# A helical minibinder against a CENP-V/GFA domain protein

The binder covered a patch of strands, loops and a little helix on a CENP-V/GFA domain-containing protein from Methylorubrum extorquens, a surface where hydrophobic side chains lay among charged ones. All structures and outcomes described here were computed, and none was measured in an experiment.

Target sequence: MRYEIRSPPLRVTLCHCRFCQRTTGSSHLVEPLFDRADLHVTAGVPTVYRHRSEGSGRHLDLHFCPVCGTTLFMTFERFPGLCGVYAGTLDDPAAIEVRPDNAKQVFVASARPEAVLLPGLATFAGPAMDAAGVPHAPRVHDAPQIVGRRGCEPLPGDDAQPR

Starting binder, 75 residues: NRKEEALREIFKILFRKFGDSVAYMLNDEKFRFILSKFGIDEEEFKKLGDAQKAMEYFAKNFSEEDLEEFLSLLR

Predicted complex (target, then binder):
């Protein structure tokens, strides 16, 4: 199963929620977000697993390779025009730039204690906004932060639910 | 249809620049100017909360011609 995307990402989310930990088998997901119309499956047919978010009750679809089991990208009920790519599945993952102007770190309240949060990025204990769409205040660190230390305490937020 | 295409393009521009937050859009002077040109009250627009709700508002309240003009001003 192969796919391509020929545009830069719209934004990048570094997500530490439990769902992203489970689906990556890692500390977090590096998730470049694209217009769904810019993602083209070029070989094979992905298998789809529909997940119901425990927090919002909305669905998202995981698209994975039925031959090797790799999870490749997700699509969303809430944002039907977007897709979120698992950056590690790209041929050149380093081509995805993570910058203060395009990226954020979310659900760091759920992060593994050994995880290192990147400096300069807007950082949120849970989601970046509450259910009414009001933004939470981000925390931005000037140095790398190890989650399990007191100096990197979770930011205030109204929701630390997984995706 | 051309209305759906205009809405998709508006969403892409706003999401790239401001993410999902209407509050961040309202911090932008160019965006606020465009809202005022279309007679949209900022306080009522703020209540929409997120980008998806903003797109639903545009789809409900604007013609294809209005959306194409809105899009041209965003670009």
């Amino acid at each position: 199963m192969r796919y391509e995307i020929r545009s830069p990402p719209l934004r990048v989310t570094l997500c530490h929620c439990r769902f992203c930990q489970r689906t990556t088998g890692s500390s977090h997901l590096v998730e470049p977000l694209f217009d769904r119309a810019d993602l083209h499956v070029t070989a094979g047919v992905p298998t789809v697993y529909r997940h119901r978010s425990e927090g919002s009750g909305r669905h998202l679809d995981l698209h994975f390779c039925p031959v090797c089991g790799t999870t490749l990208f997700m699509t969303f009920e809430r944002f039907p025009g977007l897709c979120g790519v698992y950056a590690g599945t790209l041929d050149d993952p380093a081509a995805i730039e993570v910058r203060p102007d395009n990226a954020k770190q979310v659900f760091v309240a759920s992060a593994r204690p050994e995880a290192v949060l990147l400096p300069g990025l807007a950082t949120f204990a849970g989601p970046a906004m509450d259910a009414a769409g009001v933004p939470h205040a981000p925390r931005v660190h000037d140095a790398p932060q190890i989650v399990g230390r007191r100096g990197c305490e979770p930011l205030p937020g109204d929701d630390a639910q997984p995706r | 249809n051309r209305k759906e295409e205009a809405l998709r393009e508006i969403f892409k521009i706003l999401f790239r620049k401001f993410g999902d937050s209407v509050a961040y859009m309202l911090n932008d002077e160019k965006f606020r100017f465009i809202l005022s040109k279309f007679g949209i009250d900022e306080e009522e627009f703020k209540k929409l909360g997120d980008a998806q709700k903003a797109m639903e508002y545009f789809a409900k309240n604007f013609s294809e011609e209005d959306l194409e003009e809105f899009l041209s001003l965003l670009r």

The target's strands presented Leu10, Arg11, Leu33, Asp35 and Leu82, which faced the binder's first helix. Target loops carrying Arg78, Phe79, Met129 and Pro135 met the binder's loops and second helix. Each design below was made from the best design so far, initially the starting binder, and compared with it.

## Lys12 to Asp

Lys12, on the binder's first helix, lay against target Asp35 and formed a salt bridge with it. With Asp in its place, predicted affinity fell sharply. The model could no longer place the binder reliably. The replacement probably both removed an attraction and set one negative charge against another.

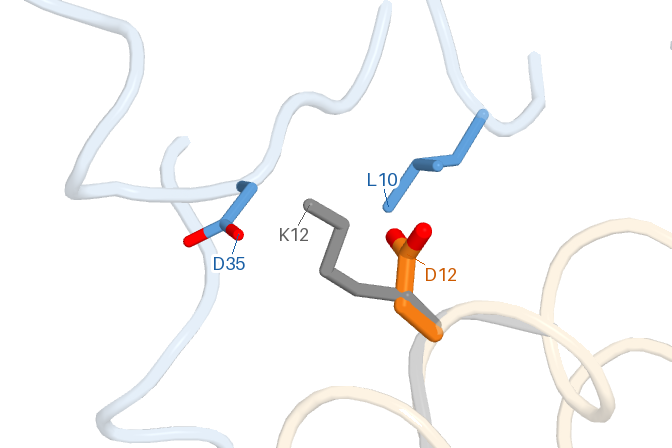
Lys12 to Asp, laid onto the earlier design's pose near target Leu10 and Asp35, with the old side chain gray, the new one orange and target residues blue. The close-ups each come from a single predicted structure, whose polar contacts are dashed; a bond that most other predictions lack is treated as absent in the text.

## Lys12 to His

The same lysine, partner of target Asp35, became His. This variant was predicted to bind far worse and was dropped. It had no dependable binding position. Histidine is shorter than lysine and mostly neutral, so avoiding repulsion was apparently not enough: the site seemed to need a positive charge with reach.

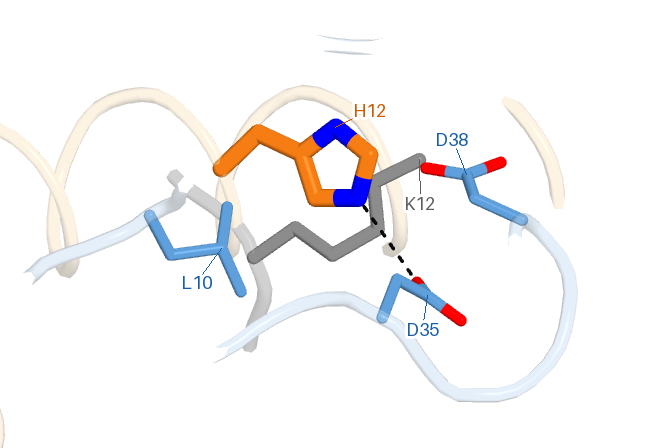
Lys12 to His, with target Leu10, Asp35 and Asp38.

## Phe11 to Met and Ser21 to Asn

Binder Phe11, in the first helix, rested on target Leu82, while Ser21, in a loop, grazed target Met129, Gly133 and Pro135. Replacing them with Met and Asn greatly reduced predicted binding and left the docking uncertain. Flexible methionine may have filled the ring's space poorly, though the asparagine could also have been responsible.

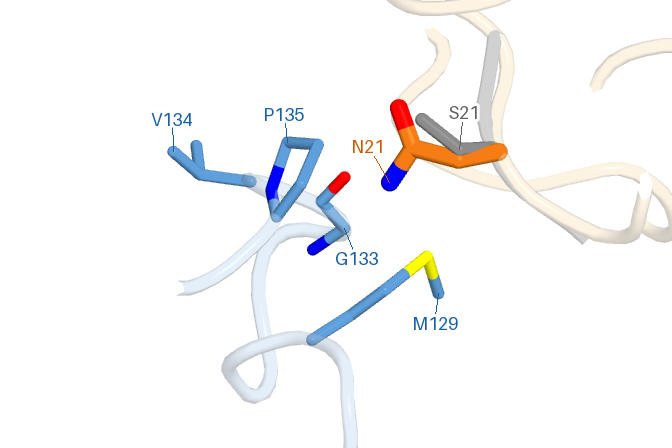
Ser21 to Asn, laid onto the earlier design's pose, with target Met129, Gly133, Val134 and Pro135.

## Phe15 to His and Lys17 to Ile

In the binder's first helix, Phe15 nestled among target Leu10, Arg11, Leu33 and Leu82, and Lys17 only brushed Arg11. With His and Ile at these positions, the modelled hold on the target was much looser, and no trustworthy complex emerged. A polar ring among leucines was the likelier cause, although the replacements were not separated.

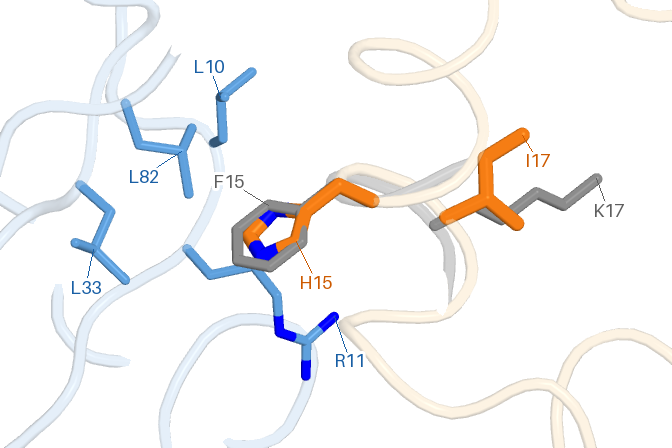
Phe15 to His and Lys17 to Ile, laid onto the earlier design's pose, with target Leu10, Arg11, Leu33 and Leu82.

## Arg8 to Tyr and Phe18 to Leu

Binder Arg8, a helical turn from Lys12, also formed a salt bridge with target Asp35. Phe18, farther along that helix, just reached target Arg11. When they became Tyr and Leu, computed affinity dropped steeply, and the binder's placement was unclear. Tyrosine cannot supply arginine's charge, which offered one explanation, but the smaller residue at 18 may have contributed.

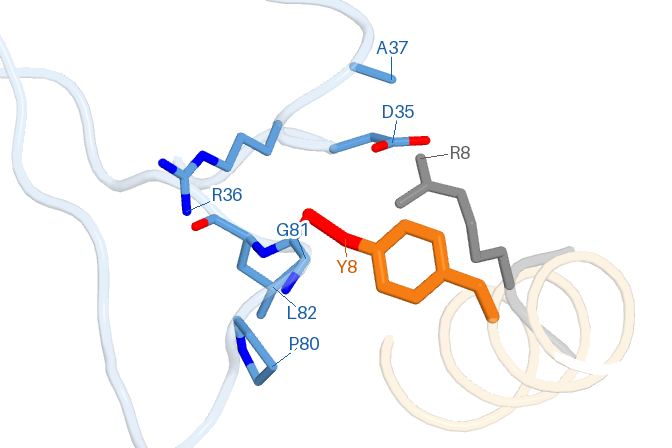
Arg8 to Tyr, with target Asp35, Arg36, Ala37, Pro80, Gly81 and Leu82.

## Lys12 to Tyr and Gln52 to Arg

Binder Lys12 paired with target Asp35, and Gln52, in the fifth helix, lightly touched target Arg78 and Pro80. The variant carrying Tyr12 and Arg52 was expected to bind far worse and was set aside. Its position on the target was unresolved. Losing the lysine's charge again fitted the result, and Arg52 might also have repelled target Arg78.

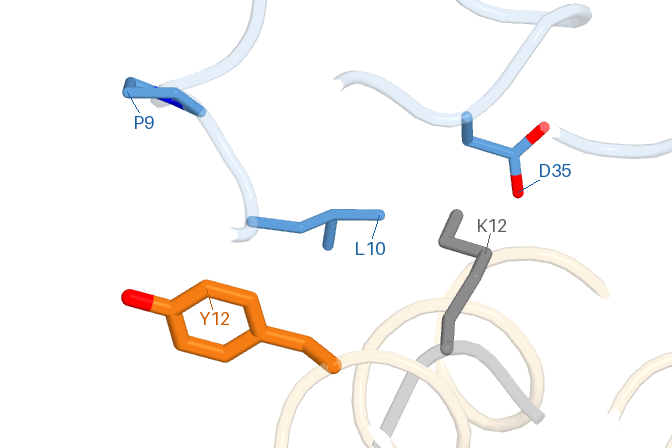
Lys12 to Tyr, with target Pro9, Leu10 and Asp35.

## Tyr24 to Gln

Tyr24, on the binder's second helix, leaned against target Pro135. Changing it to Gln reduced predicted binding, so the tyrosine stayed. The glutamine made no lasting contact with the target. Aromatic faces stack well against proline rings, and a flexible polar side chain probably could not substitute.

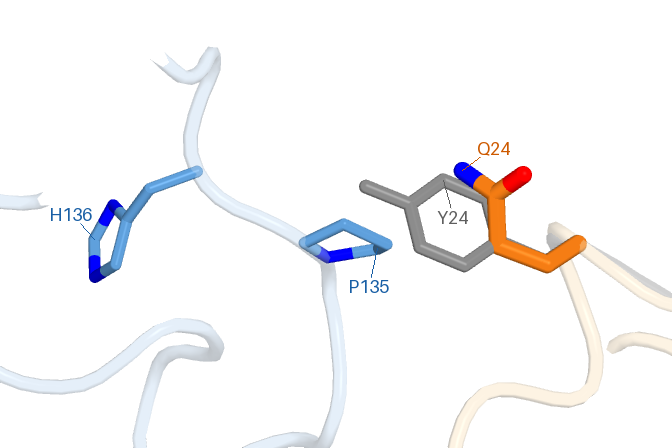
Tyr24 to Gln, with target Pro135 and His136.

## Lys17 to Tyr, Asp20 to Tyr and Gly49 to Thr

Binder Asp20, in a loop, formed a salt bridge with target Arg78 and lay against Phe79 and Met129. Binder Lys17 skimmed target Arg11, and Gly49, in another loop, skimmed Ala132 and Gly133. With Tyr17, Tyr20 and Thr49, the predicted grip was far weaker, with no reliable docking. The lost charge pair or crowding by larger side chains could each have been to blame.

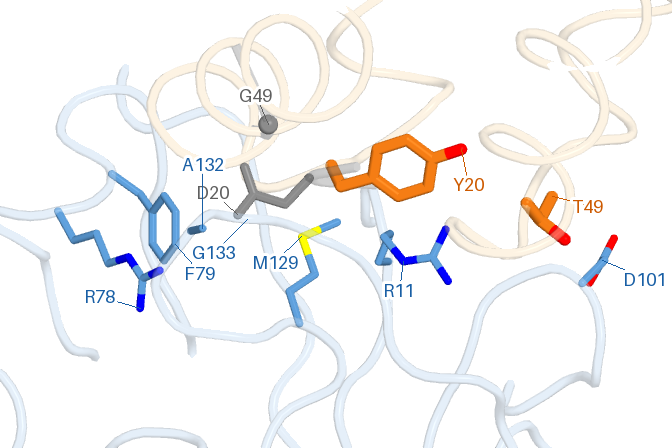
Asp20 to Tyr and Gly49 to Thr, with target residues including Arg78, Phe79, Met129, Ala132 and Gly133.

## Ala59 to Ser

Ala59, in the binder's fifth helix, had no regular contact with the target. With Ser there, predicted affinity held about level, and the starting binder remained the best design so far. The serine did not engage the target either, so this small change away from the interface seemed to be simply tolerated.

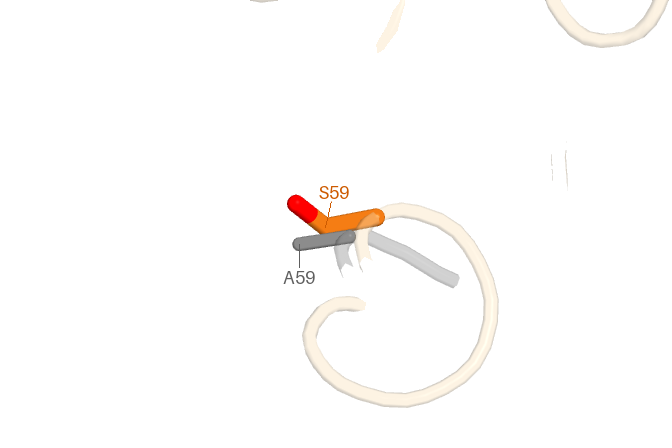
Ala59 to Ser, with no target residue close enough to be drawn.

## Phe33 to Glu and Phe58 to Leu

Binder Phe33, in the third helix, and Phe58, in the fifth, both lay clear of the target. The variant with Glu33 and Leu58 was predicted to bind better and became the best design so far. Neither new residue made steady contact, so the contacts did not explain the gain. An effect on the binder's own fold was possible, from either replacement.

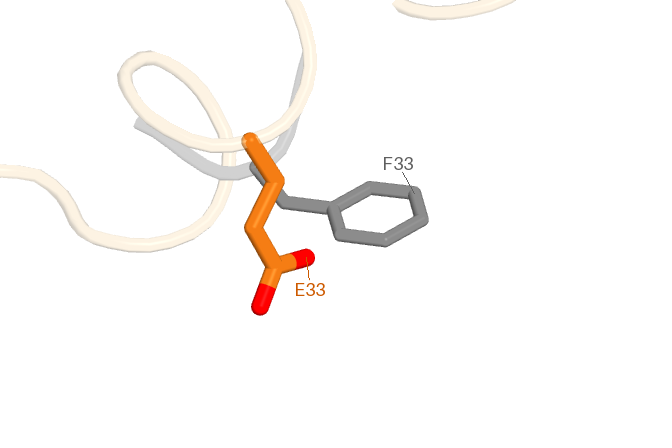
Binder Phe33 to Glu, with no target residue close enough to be drawn.

## Lys53 to Glu, Tyr57 to Phe and Asp66 to Glu

Lys53 and Tyr57 in the binder's fifth helix and Asp66 in its sixth had no consistent target partners. Replacing them with Glu, Phe and Glu improved computed binding, and all were carried forward alongside Glu33 and Leu58. The new side chains stayed off the target, but binder Asp50 and Gln52 now pressed against target Phe79. That region may have settled closer to the target, though no single replacement could be credited.

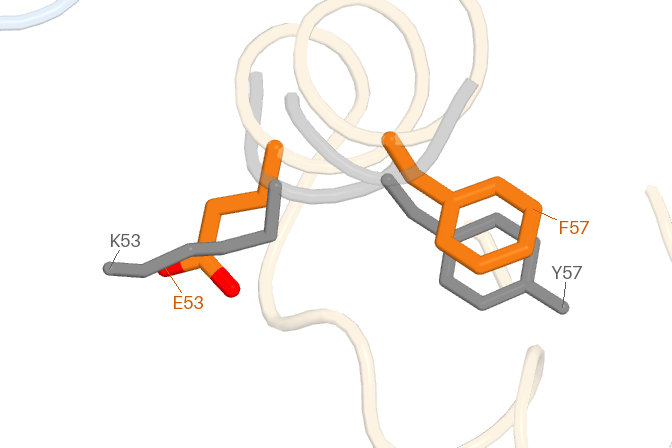
Lys53 to Glu and Tyr57 to Phe, with no target residue close enough to be drawn.

## Ala23 to His

Ala23, in the binder's second helix, touched target Pro135. With His there, the modelled hold was firmer, and this became the best design so far. The histidine kept the contact with Pro135 and extended it to Val134. Its ring probably covered loop surface that alanine's methyl group could not reach.

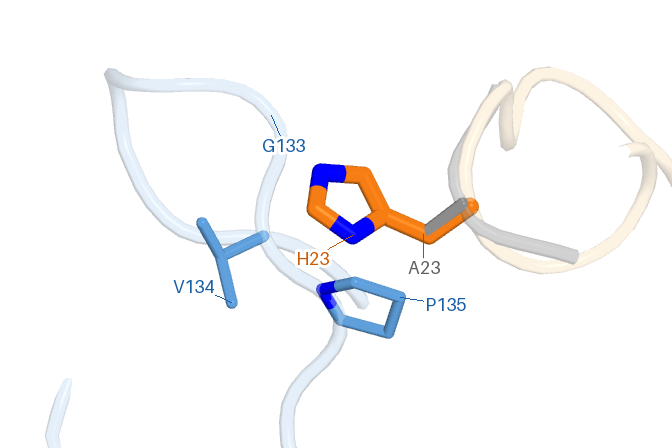
Ala23 to His, with target Gly133, Val134 and Pro135.

## Arg8 to Ser and Phe15 to Trp

Binder Arg8 bridged to target Asp35, and Phe15 sat among target Leu10, Arg11, Leu33 and Leu82. When Ser and Trp took their places, predicted affinity fell a long way, and the model found no convincing arrangement. Serine could not make the salt bridge, and tryptophan may have been too bulky for the site. Either might have sufficed.

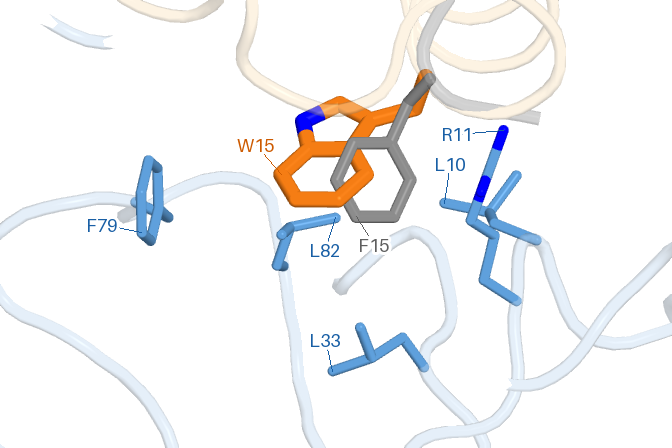
Phe15 to Trp, with target Leu10, Arg11, Leu33, Phe79 and Leu82.

## Ser21 to Gly

Binder Ser21 now made only glancing contact with target Met129 and Pro135. The Gly variant was predicted to bind worse and was not kept. Glycine still grazed Met129 but no longer reached Pro135. So small a loss hardly explained the outcome, and added flexibility in the binder's loop may have mattered more.

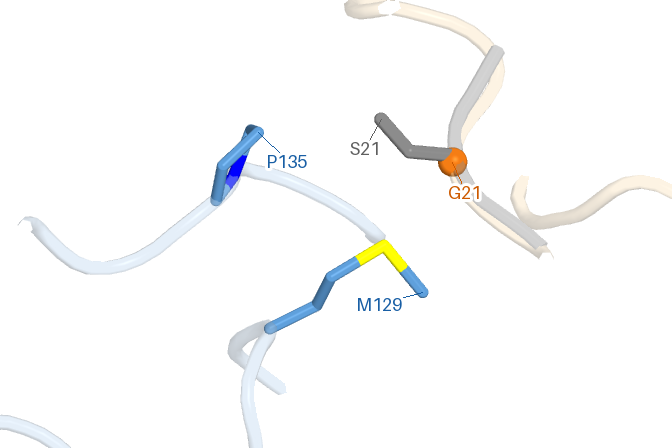
Ser21 to Gly, with target Met129 and Pro135.

## Phe18 to His, Asp20 to Gly and Tyr24 to Phe

Binder Phe18 brushed target Arg11, Asp20 paired with Arg78 while touching Phe79 and Met129, and Tyr24 rested on Pro135. Changing them to His, Gly and Phe reduced expected binding. His18 and Phe24 kept their predecessors' contacts, but Gly20 lost the salt bridge and only skimmed Phe79 and Met129.

Elsewhere, binder Lys12 gained a salt bridge to target Asp38, and Ser21 met Pro135 and hydrogen-bonded to the backbone of Gly133. These additions apparently did not offset the loss at position 20, the most plausible cause of the decline.

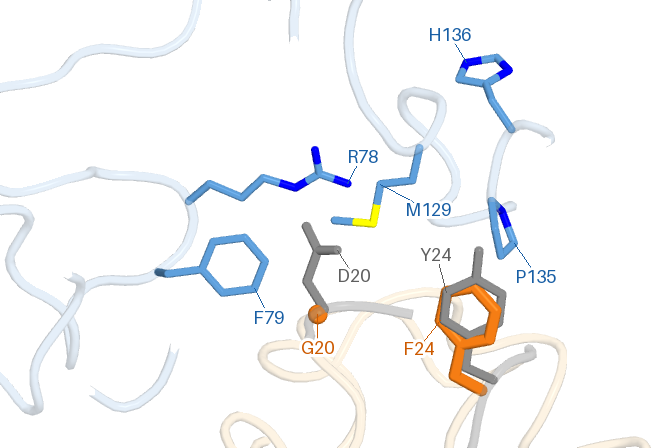
Asp20 to Gly and Tyr24 to Phe, with target Arg78, Phe79, Met129, Pro135 and His136.

## Phe11 to Leu and His23 to Phe

Binder Phe11 by now contacted target Phe79 as well as Leu82, and His23 covered Val134 and Pro135. With Leu11 and Phe23, the predicted hold was far looser and the binding position uncertain. As with methionine earlier, a hydrophobic side chain at 11 may have been inadequate without the ring, but Phe23 was never tested alone.

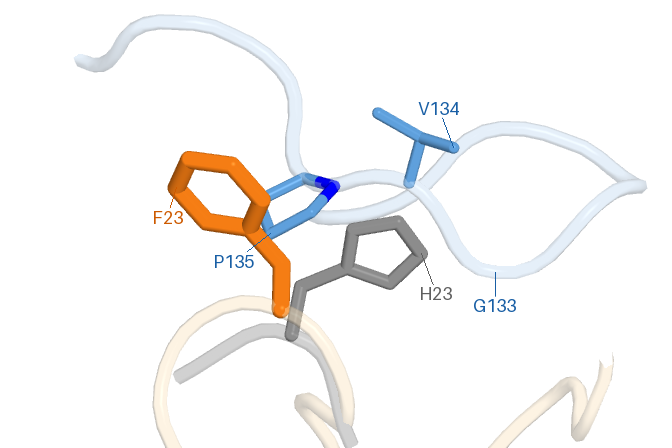
His23 to Phe, with target Gly133, Val134 and Pro135.

## Arg8 to Met and Lys12 to Arg

Binder Arg8 and Lys12 both formed salt bridges with target Asp35, and Lys12 now also lay along Leu10. Putting in Met8 and Arg12 lowered predicted affinity drastically, leaving no dependable complex. Keeping a positive charge at 12 was therefore not enough. The site may have needed both charges, or arginine may have fitted poorly where lysine had been.

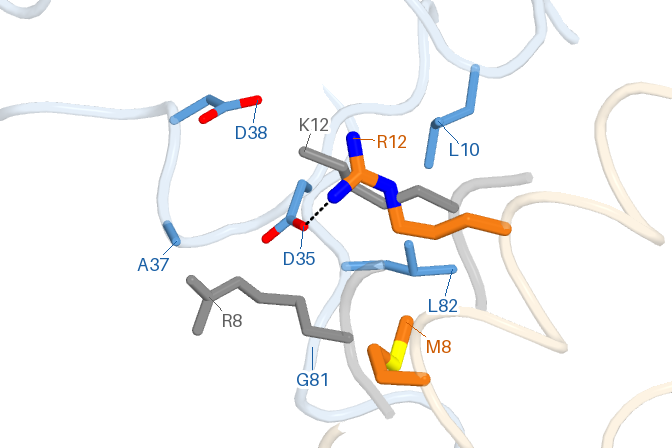
Lys12 to Arg and Arg8 to Met, with target residues including Leu10, Asp35 and Asp38.

## Phe11 to Glu, Ser21 to Asn and Asp50 to Ser

Binder Phe11 rested on target Phe79 and Leu82, and Ser21 grazed Met129 and Pro135. Asp50, in a binder loop, paired with target Arg78 and touched Phe79. The variant with Glu11, Asn21 and Ser50 was predicted to bind far worse and was discarded. It could not be docked with confidence. A charge on a hydrophobic patch and a lost salt bridge were both plausible causes, and Asn21 could not be excluded.

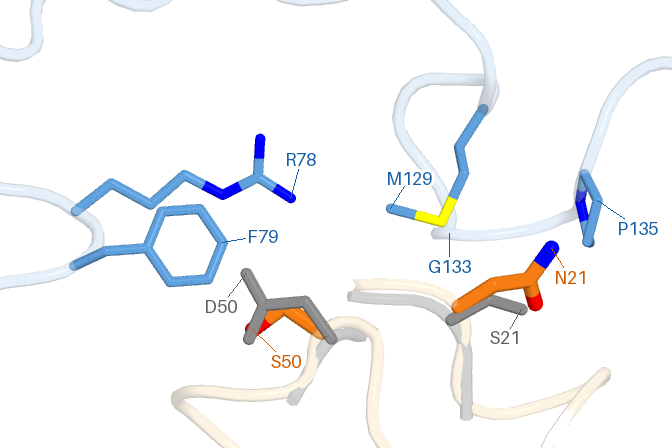
Asp50 to Ser and Ser21 to Asn, laid onto the earlier design's pose, with target Arg78, Phe79, Met129, Gly133 and Pro135.

## The overall best design

The best design was the one that introduced His23, and it also carried Glu33, Glu53, Phe57, Leu58 and Glu66. It was predicted to bind far better than the starting binder, with a confidently modelled interface.

Final binder: NRKEEALREIFKILFRKFGDSVHYMLNDEKFREILSKFGIDEEEFKKLGDAQEAMEFLAKNFSEEELEEFLSLLR

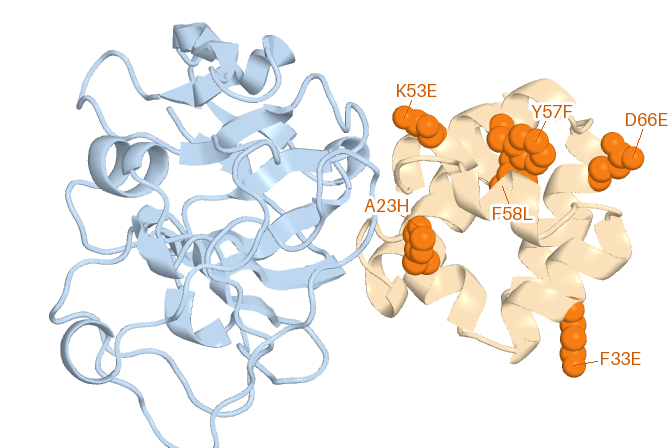
The whole final complex, with the target pale blue, the binder pale orange and side chains that differ from the start as orange spheres.

## What this target wants from a binder

The predictions favored a first helix with long, positive side chains at 8 and 12, Arg and Lys, converging on target Asp35. Beside them, binder Phe11 and Phe15 covered the hydrophobic surface around target Leu82, and Arg16 made a backbone hydrogen bond with target Arg11. Every design that altered position 8, 11, 12 or 15 fared far worse, although only Lys12 was replaced on its own.

At the target's loops, the predictions favored acidic residues at binder positions 20 and 50 facing Arg78, with Gln52 against Phe79 and Pro80. They also favored rings over target Val134 and Pro135: His rather than Ala at 23, and Tyr rather than Gln at 24. Replacements away from the interface could help too, for less clear reasons.

The changes to avoid, by these predictions, were removing or reversing the charges facing target Asp35, giving up the acids facing Arg78, placing polar or differently shaped side chains at binder 11 and 15, and putting glycine at binder 20 or 21.